# Reshaping an antibody Fv against a WYL domain-containing protein

Target, a WYL domain-containing protein from Alphaproteobacteria: MDTIRQGCWREEAVAIGYVDKAGASTERTILPLAITYLDRNLMVLAWCRLREAFRMFEANRISKAQLAGERFRPRRAGLLRSYLAQLQARQR

Starting Fv: VH: QVQLVQSGAEVKKPGASVKVSCKASGYTFKNRLIHWVRQAPGQGLEWIGEFDAYDGKTNYNEKFKSKATMTVDTSTNTAYMELSSLRSEDTAVYYCASKFEKPDDGYRDYWGQGTLVTVSS VL: DIQMTQSPSSLSASVGDRVTITCSASSSVFFLYWYQQKPGKAPKLLIYDTSNLASGVPSRFSGSGSGTDYTFTISSLQPEDIATYYCQQKIGGVITFGQGTKVEIK

The predicted pose of the binder on its target:
Amino acid sequence: MDTIRQGCWREEAVAIGYVDKAGASTERTILPLAITYLDRNLMVLAWCRLREAFRMFEANRISKAQLAGERFRPRRAGLLRSYLAQLQARQR
Amino acid sequence: QVQLVQSGAEVKKPGASVKVSCKASGYTFKNRLIHWVRQAPGQGLEWIGEFDAYDGKTNYNEKFKSKATMTVDTSTNTAYMELSSLRSEDTAVYYCASKFEKPDDGYRDYWGQGTLVTVSS
Amino acid sequence: DIQMTQSPSSLSASVGDRVTITCSASSSVFFLYWYQQKPGKAPKLLIYDTSNLASGVPSRFSGSGSGTDYTFTISSLQPEDIATYYCQQKIGGVITFGQGTKVEIK
């Protein structure tokens, strides 16, 4: 989690290992936008390069995290606003 | 070595259907996003749609929603795109493509060699 | 759908010249990609997420921009850079390509 928080603060991509609910492990690069608490779980809101989409990642399913040394293009605040607007539209 | 190999050229009459295949080697489509893109002779690139092999979710260009159907067979590591109700303006080279990233190797894409579909009477 | 307009449609330049191609979106986009397509070949990714070089891409290629206006630059044109170049955006799961810019050597 400290690496993810650093990625948000530094606007830096993060390489993660992720274990889905079926137990499958994948590796991917994310652009971390925010960390939030949802349904008793700590969640990472991010852009996922593997899925080419915004996603929420359960923090307890992130098996490893490493700063990728690559800054965001575009900036985090704009990306986060776009994601939140997308989530609000889906709830309508 | 990663390679996407597509099925061979097709000649079809208007109204027919065609199914283009895209087989990966050195790379698995499982848990990957696969794109289909076409290019009419002398024209630019046109996105048809994407298939997410993780959950089967699709996004189609609205223009192709009633014409194209994308599938993936993970057991044979092969993506398919079927085009129905072919018309002469569907004459194009059709590409499959996917992206891959490794921490030490960086980010790149892989494209099939293209499949020419010619629709003529 | 977001329209992507490239400028110029074609250009001719000498080896060693700086080449600049622009891509304008009809509304703000976030993720901008640049592709190279050599004659008779499939496209190849050069730039992802506006400014990052894809694996194996020479450093003479670069990208920049934000919002609606994006720029692709070849700092010193080489003979092997004869190709058509495309910008591409993705928003809301929908991909749009620019119409392409054909680059030739004088």

The site spanned strands bearing Asp20, Trp47 and Glu52, helical segments bearing Arg49, Arg51 and Leu79, and loop residues Glu70 and Pro74. Binder residues are marked VH or VL throughout, and unmarked residues belong to the target. Numbering is sequential along each chain. All structures and binding effects were computed, not measured, and could be mistaken.

## CDR-L2 and the aromatic contacts

VL p.Asn52Lys gave a worse predicted binder than the starting design. In CDR-L2, VL Asn52 had rested against Glu70 and hydrogen-bonded to it. Lysine might have paired with that acid, but the mutant could not be docked reliably.

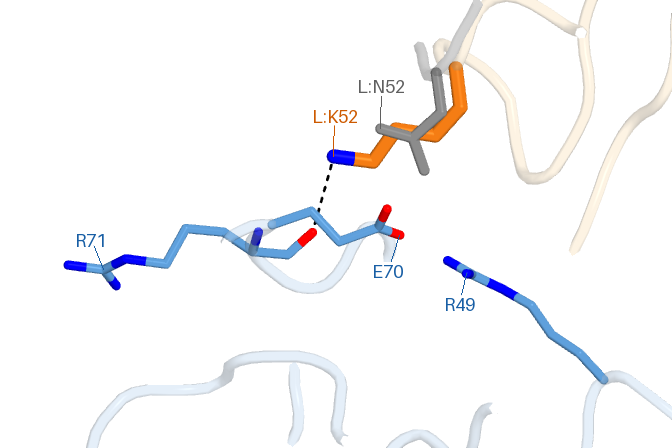
VL p.Asn52Lys near Arg49, Glu70 and Arg71, with the old side chain gray, the new one orange and target residues blue. Only one of the repeated predictions is pictured each time, with dashes for its possible hydrogen bonds; some don't hold up in repeat predictions, and the text doesn't count them.

With VH p.Tyr54Phe, VL p.Tyr48Ser and VL p.Ser51Gly together, predicted binding went down. VH Tyr54 had hydrogen-bonded to Asp20 and leaned on Arg51, while VL Tyr48, in the framework, had hydrogen-bonded to Glu70 and lain against Arg49. VL Ser51 had only grazed Arg73. No dependable pose emerged, and the replacements' effects could not be separated.

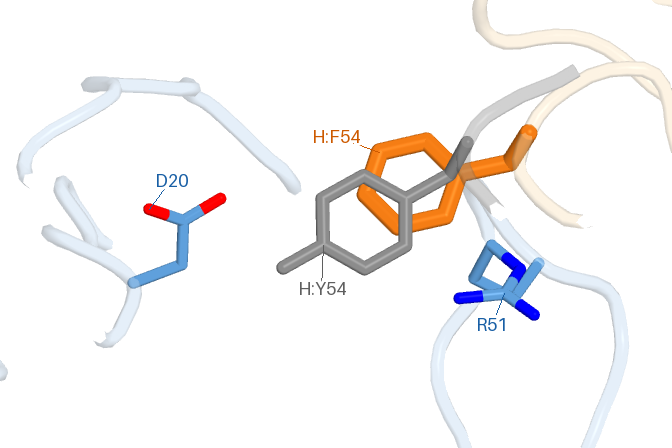
VH p.Tyr54Phe beside Asp20 and Arg51.

For modelled binding, VL p.Asn52Arg was detrimental. As with lysine, the complex was uncertain. Glu70 lay among arginines, so a long cation may have suited this spot less well than the short, neutral amide.

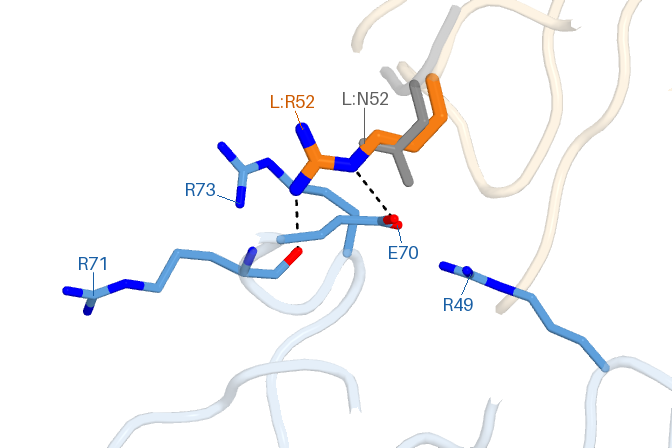
VL p.Asn52Arg with Arg49, Glu70, Arg71 and Arg73.

Combining VH p.Arg32His, VH p.Tyr54Gly and VL p.Gly92Ser yielded a mutant expected to grip about as firmly as the starting design, which was retained. VH His32 kept the contact with Leu50, and VL Ser92, like glycine, just brushed Gln86. VH Gly54 lost the bond to Asp20 and hardly reached Arg51, whose hydrogen bond with the VH Asn31 backbone also disappeared. The contacts did not explain why these losses were tolerated.

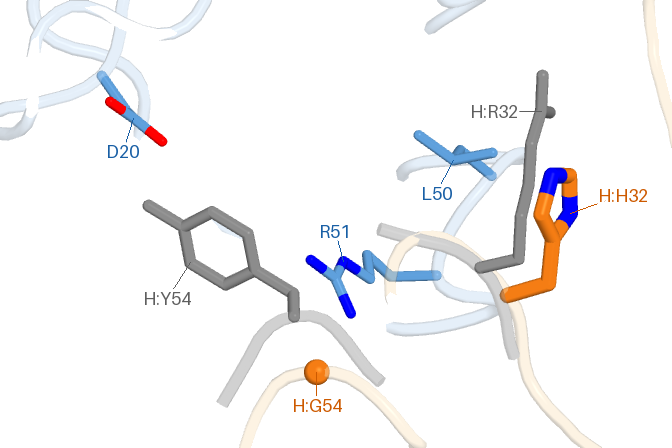
VH p.Tyr54Gly and VH p.Arg32His near Asp20, Leu50 and Arg51.

Introduced alone, VL p.Phe31Tyr was a large setback for predicted binding. In CDR-L1, VL Phe31 had nestled against Leu31, Trp47, Pro74 and Leu79. The mutant had no trustworthy pose, perhaps because this nonpolar patch offered the added hydroxyl neither room nor a partner.

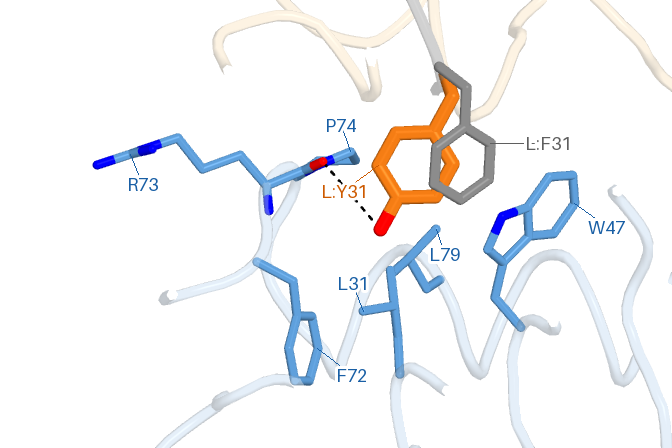
VL p.Phe31Tyr among Leu31, Trp47, Pro74 and Leu79.

VH p.Asn31Gly, VL p.Phe30Ser, VL p.Thr50Tyr and VL p.Gly92Met, applied together, yielded a tighter predicted binder, which became the best design so far. VL Met92 in CDR-L3 lay against Gln86, which glycine had scarcely reached, and VL Tyr50 met Arg75. VL Ser30 touched Phe54 in place of the former ring's contacts with Pro74, Gly78, Leu79 and Ser82. VH Gly31 lacked the backbone bond to Arg51, but VH Asp55 gained a salt bridge to that arginine. No single replacement could be credited.

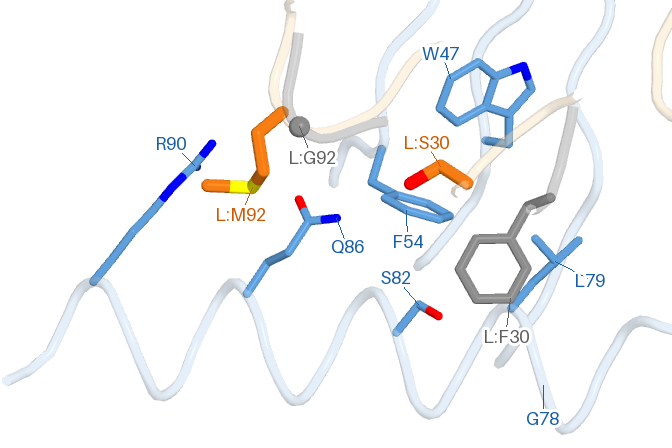
VL p.Phe30Ser and VL p.Gly92Met near Phe54, Leu79, Ser82 and Gln86.

## Around Arg49

VL p.Tyr48Lys brought essentially no change in predicted binding and was not kept. The lysine still lay along Arg49 and exchanged the tyrosine's hydrogen bond to Glu70 for a salt bridge. Repulsion from Arg49 may have cancelled that attraction.

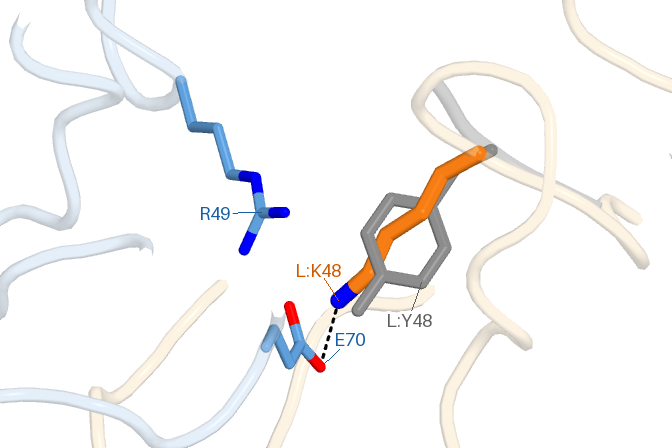
VL p.Tyr48Lys with Arg49 and Glu70.

With VH p.His35Arg, VH p.Asp52Leu, VH p.Tyr54Arg and VL p.Asp49Trp, computed binding fell sharply. The original residues had all made polar contacts: VH His35 with Glu52, VH Asp52 with Arg51, VH Tyr54 with Asp20, and VL Asp49 with Arg49. The mutant found no convincing placement. Removing acids that faced arginines was a plausible cause, though not an isolated one.

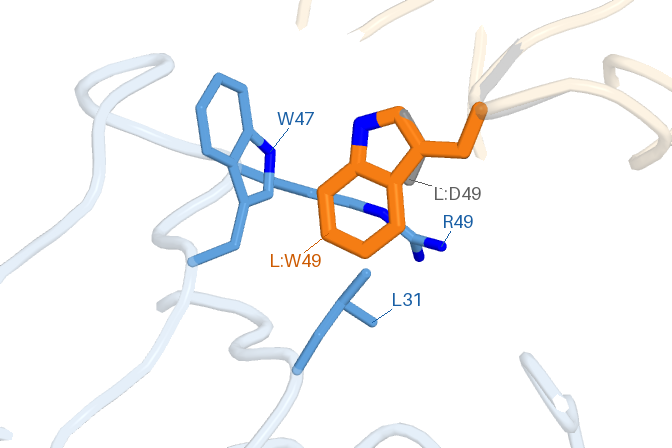
VL p.Asp49Trp, laid onto the earlier design's pose, near Leu31, Trp47 and Arg49.

For predicted binding, VL p.Tyr48Glu was unfavorable. The glutamate formed a salt bridge with Arg49 but gave up the contacts with Glu70, while VL Asp49 switched from Arg49 to Arg75. The new acid therefore seemed to displace an existing partner of Arg49 rather than reinforce it.

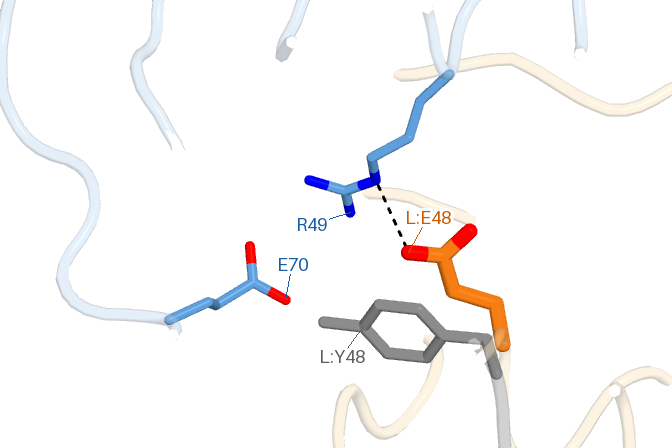
VL p.Tyr48Glu beside Arg49 and Glu70.

VL p.Asp49Thr yielded a mutant predicted to hold the target far less firmly than the best design so far, and its pose was unresolved. Neutral threonine could not reproduce the salt bridge to Arg49, which apparently mattered more than relieving the aspartate's repulsion from Glu70.

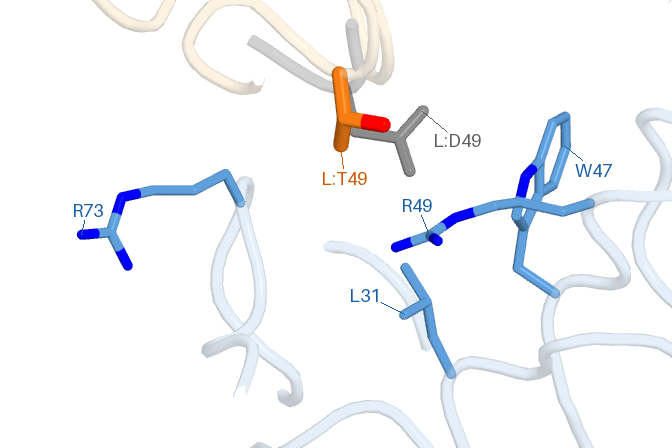
VL p.Asp49Thr with Leu31, Trp47, Arg49 and Arg73.

## Around Glu52

Introduced by itself, VH p.His35Arg was a large improvement for predicted binding, and the mutant became the best design so far. In CDR-H1, the histidine's hydrogen bond to Glu52 became a salt bridge, probably helped by arginine's reach and full positive charge. VH Glu101 also settled against Thr29 and Arg49, while VL Tyr48 let go of Glu70. The same replacement had appeared in a much poorer mutant, where its companions had evidently masked its value.

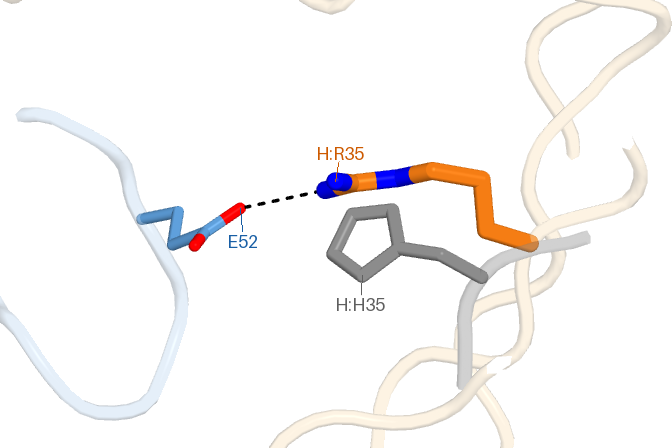
VH p.His35Arg facing Glu52.

VL p.Tyr48His, VL p.Lys90Tyr and VL p.Ile91Lys together yielded a much looser binder in the model. VL His48 stayed against Arg49, and VL Lys91, like isoleucine, made no lasting contact. VL Tyr90 leaned on Trp47, abandoning the lysine's salt bridge to Glu52, and VH Leu33 parted from Arg51 and Glu52. Poorer engagement of Glu52 was one possible explanation.

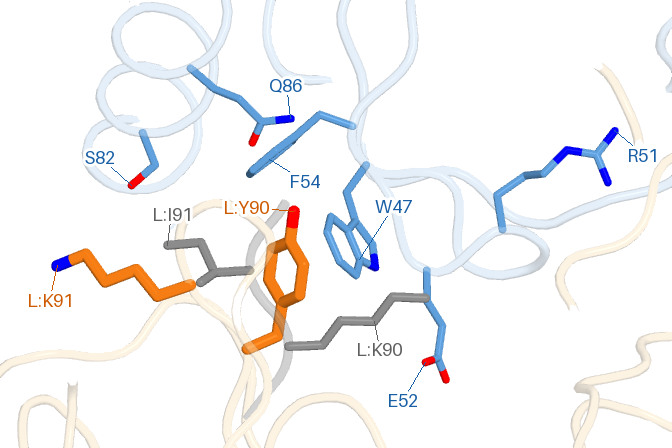
VL p.Lys90Tyr and VL p.Ile91Lys near Trp47, Glu52 and Gln86.

VL p.Ser30Gln, VL p.Phe31Trp, VL p.Tyr48Phe and VL p.Lys90Asn gave a far worse predicted binder. VL Trp31 and VL Phe48 kept their predecessors' nonpolar contacts, and VL Gln30 made only glancing ones. The clearest loss was again the salt bridge to Glu52, which VL Asn90 scarcely reached, although the larger ring at VL 31 could also have contributed.

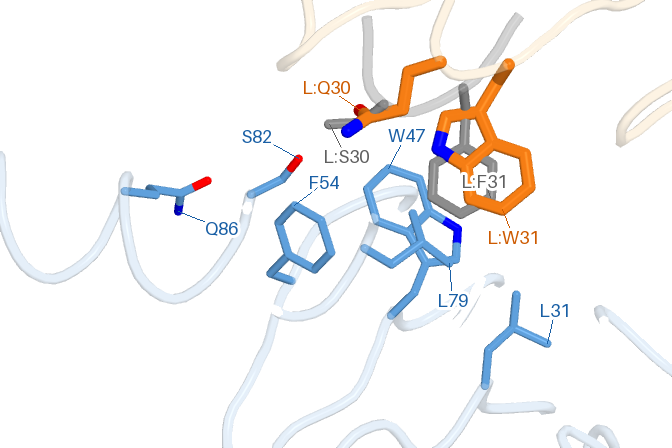
VL p.Phe31Trp and VL p.Ser30Gln near Leu31, Trp47, Phe54 and Leu79.

With VH p.Leu33Tyr, VH p.Pro103Gly and VL p.Tyr50Gly, expected binding dropped steeply. VH Tyr33 kept the leucine's contact with Arg51 but not Glu52. The glycines surrendered the packing of VH Pro103, in CDR-H3, against Ala15, Glu27 and Arg28, and of VL Tyr50 against Arg75. Lost surface and looser loops may both have played a part.

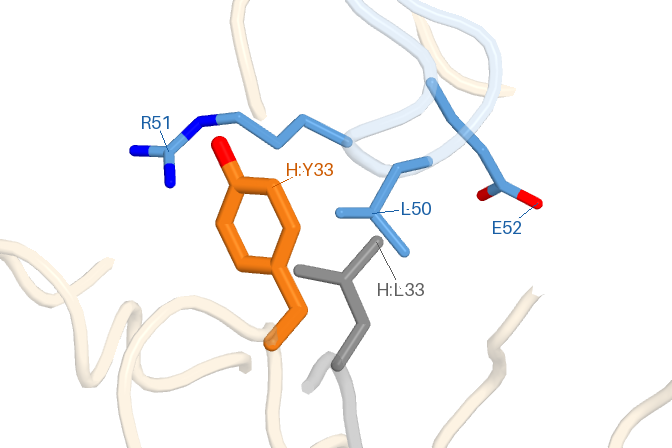
VH p.Leu33Tyr with Leu50, Arg51 and Glu52.

## Around Arg51 and the neighboring patches

For predicted binding, VH p.Tyr54Glu alone was strongly detrimental. In CDR-H2, the glutamate formed salt bridges with Arg51 and Arg55, but replaced a hydrogen bond to Asp20 with a close approach of like charges. VH Asp55 also lost its pairing with Arg51. In this background, the costs apparently outweighed the gains.

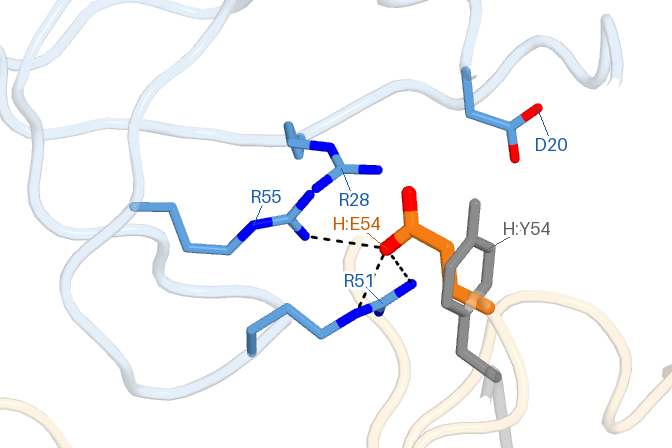
VH p.Tyr54Glu among Asp20, Arg28, Arg51 and Arg55.

VH p.Leu33Phe, VH p.Arg35Gln, VL p.Tyr50Ala and VL p.Asn52Asp yielded a mutant with a far weaker computed grip and no well-defined pose. The replacements removed the charge at VH 35 that had paired with Glu52, put an acid where VL Asn52 had bonded to Glu70, enlarged the residue against Arg51 and trimmed the one against Arg75. Any of these might have hurt.

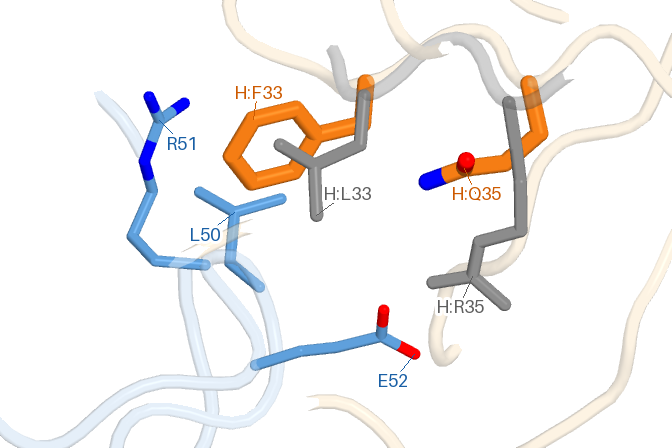
VH p.Leu33Phe and VH p.Arg35Gln near Leu50, Arg51 and Glu52.

Introduced together, VH p.Tyr54Glu, VL p.Asp49Glu and VL p.Tyr50Thr were an improvement for predicted binding, giving a new best design so far. VH Glu54 again paired with Arg51 and Arg55 while sitting close to Asp20. The longer VL Glu49 kept the salt bridge to Arg49, lay against that residue and added a hydrogen bond to Trp47. VL Thr50, the starting residue restored, made no persistent contact. Because VH p.Tyr54Glu alone had fared so poorly, the gain appeared to depend on one or both VL replacements.

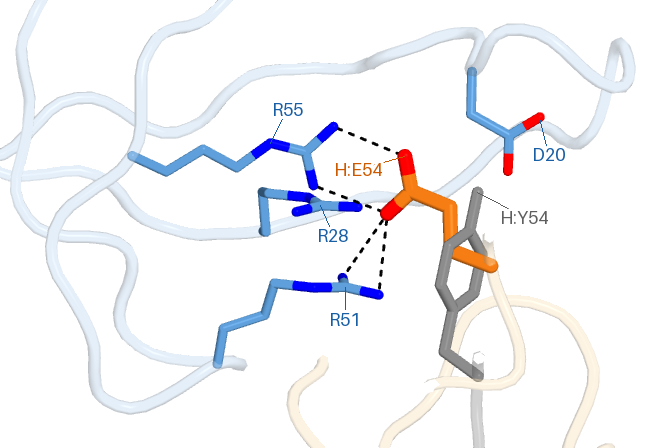
VH p.Tyr54Glu with Asp20, Arg28, Arg51 and Arg55.

VH p.Arg35Ile, VH p.Glu54Ala, VL p.Phe31Leu and VL p.Ile91Thr, applied to that design, yielded a much looser predicted binder. VL Leu31 still met Trp47, Pro74 and Leu79, and VL Thr91 remained marginal. VH Ile35 and VH Ala54, however, forfeited the salt bridges to Glu52, Arg51 and Arg55, and VH Glu101 withdrew from Arg28 and Thr29. The lost charge pairs were the likeliest cause.

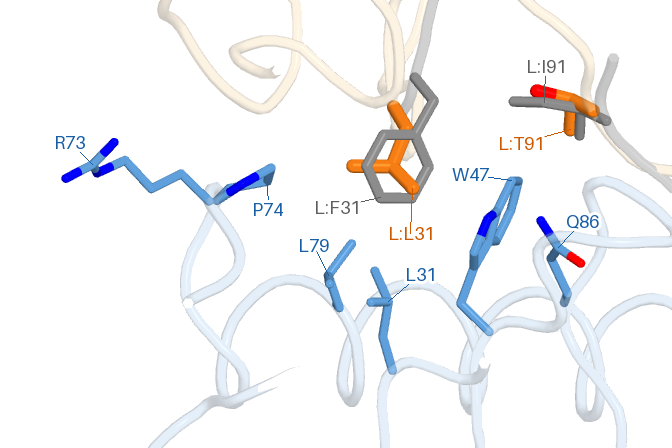
VL p.Phe31Leu and VL p.Ile91Thr near Trp47, Pro74, Leu79 and Gln86.

## The whole interface

The best design overall carried VH p.Asn31Gly, p.His35Arg and p.Tyr54Glu with VL p.Phe30Ser, p.Asp49Glu and p.Gly92Met. It was predicted to bind far better than the starting Fv, through a confidently modelled interface.

Final Fv: VH: QVQLVQSGAEVKKPGASVKVSCKASGYTFKGRLIRWVRQAPGQGLEWIGEFDAEDGKTNYNEKFKSKATMTVDTSTNTAYMELSSLRSEDTAVYYCASKFEKPDDGYRDYWGQGTLVTVSS VL: DIQMTQSPSSLSASVGDRVTITCSASSSVSFLYWYQQKPGKAPKLLIYETSNLASGVPSRFSGSGSGTDYTFTISSLQPEDIATYYCQQKIMGVITFGQGTKVEIK

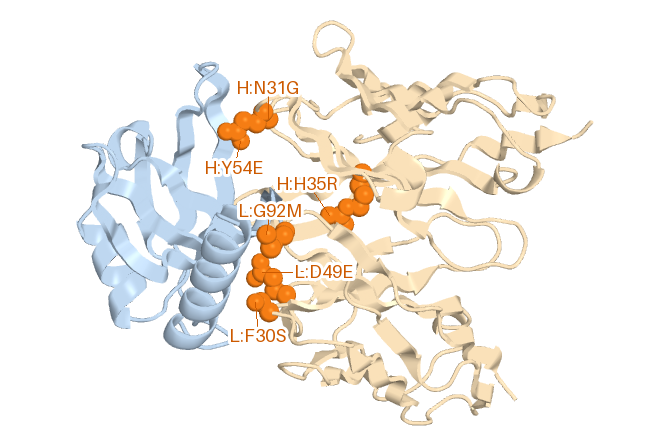
The final complex, with the target pale blue, the binder pale orange and side chains that differ from the start as orange spheres.

The predictions favored positive side chains around Glu52, above all VH Arg35, supported by VH Lys99 and VL Lys90. They favored acids facing the target's arginines: VL Glu49 at Arg49 and VH Asp52 at Arg51. Glutamate at VH 54 reached Arg51 and Arg55, but was favored only alongside VL Glu49 and VL Thr50. Phenylalanine at VL 31 suited the patch formed by Trp47, Pro74 and Leu79, and a neutral amide at VL 52 suited Glu70. VH Glu101 at Thr29, VH Pro103 at Glu27 and VL Met92 at Gln86 extended the interface, though none was tested alone.

The predictions disfavored a hydroxyl on the ring at VL 31, long cations at VL 52, a competing acid at VL 48 and loss of the acid at VL 49. Every mutant that stripped the positive charge from VH 35 or VL 90 also fared poorly, albeit with other replacements present. A new salt bridge did not guarantee better predicted binding when it brought like charges together or displaced an existing pair.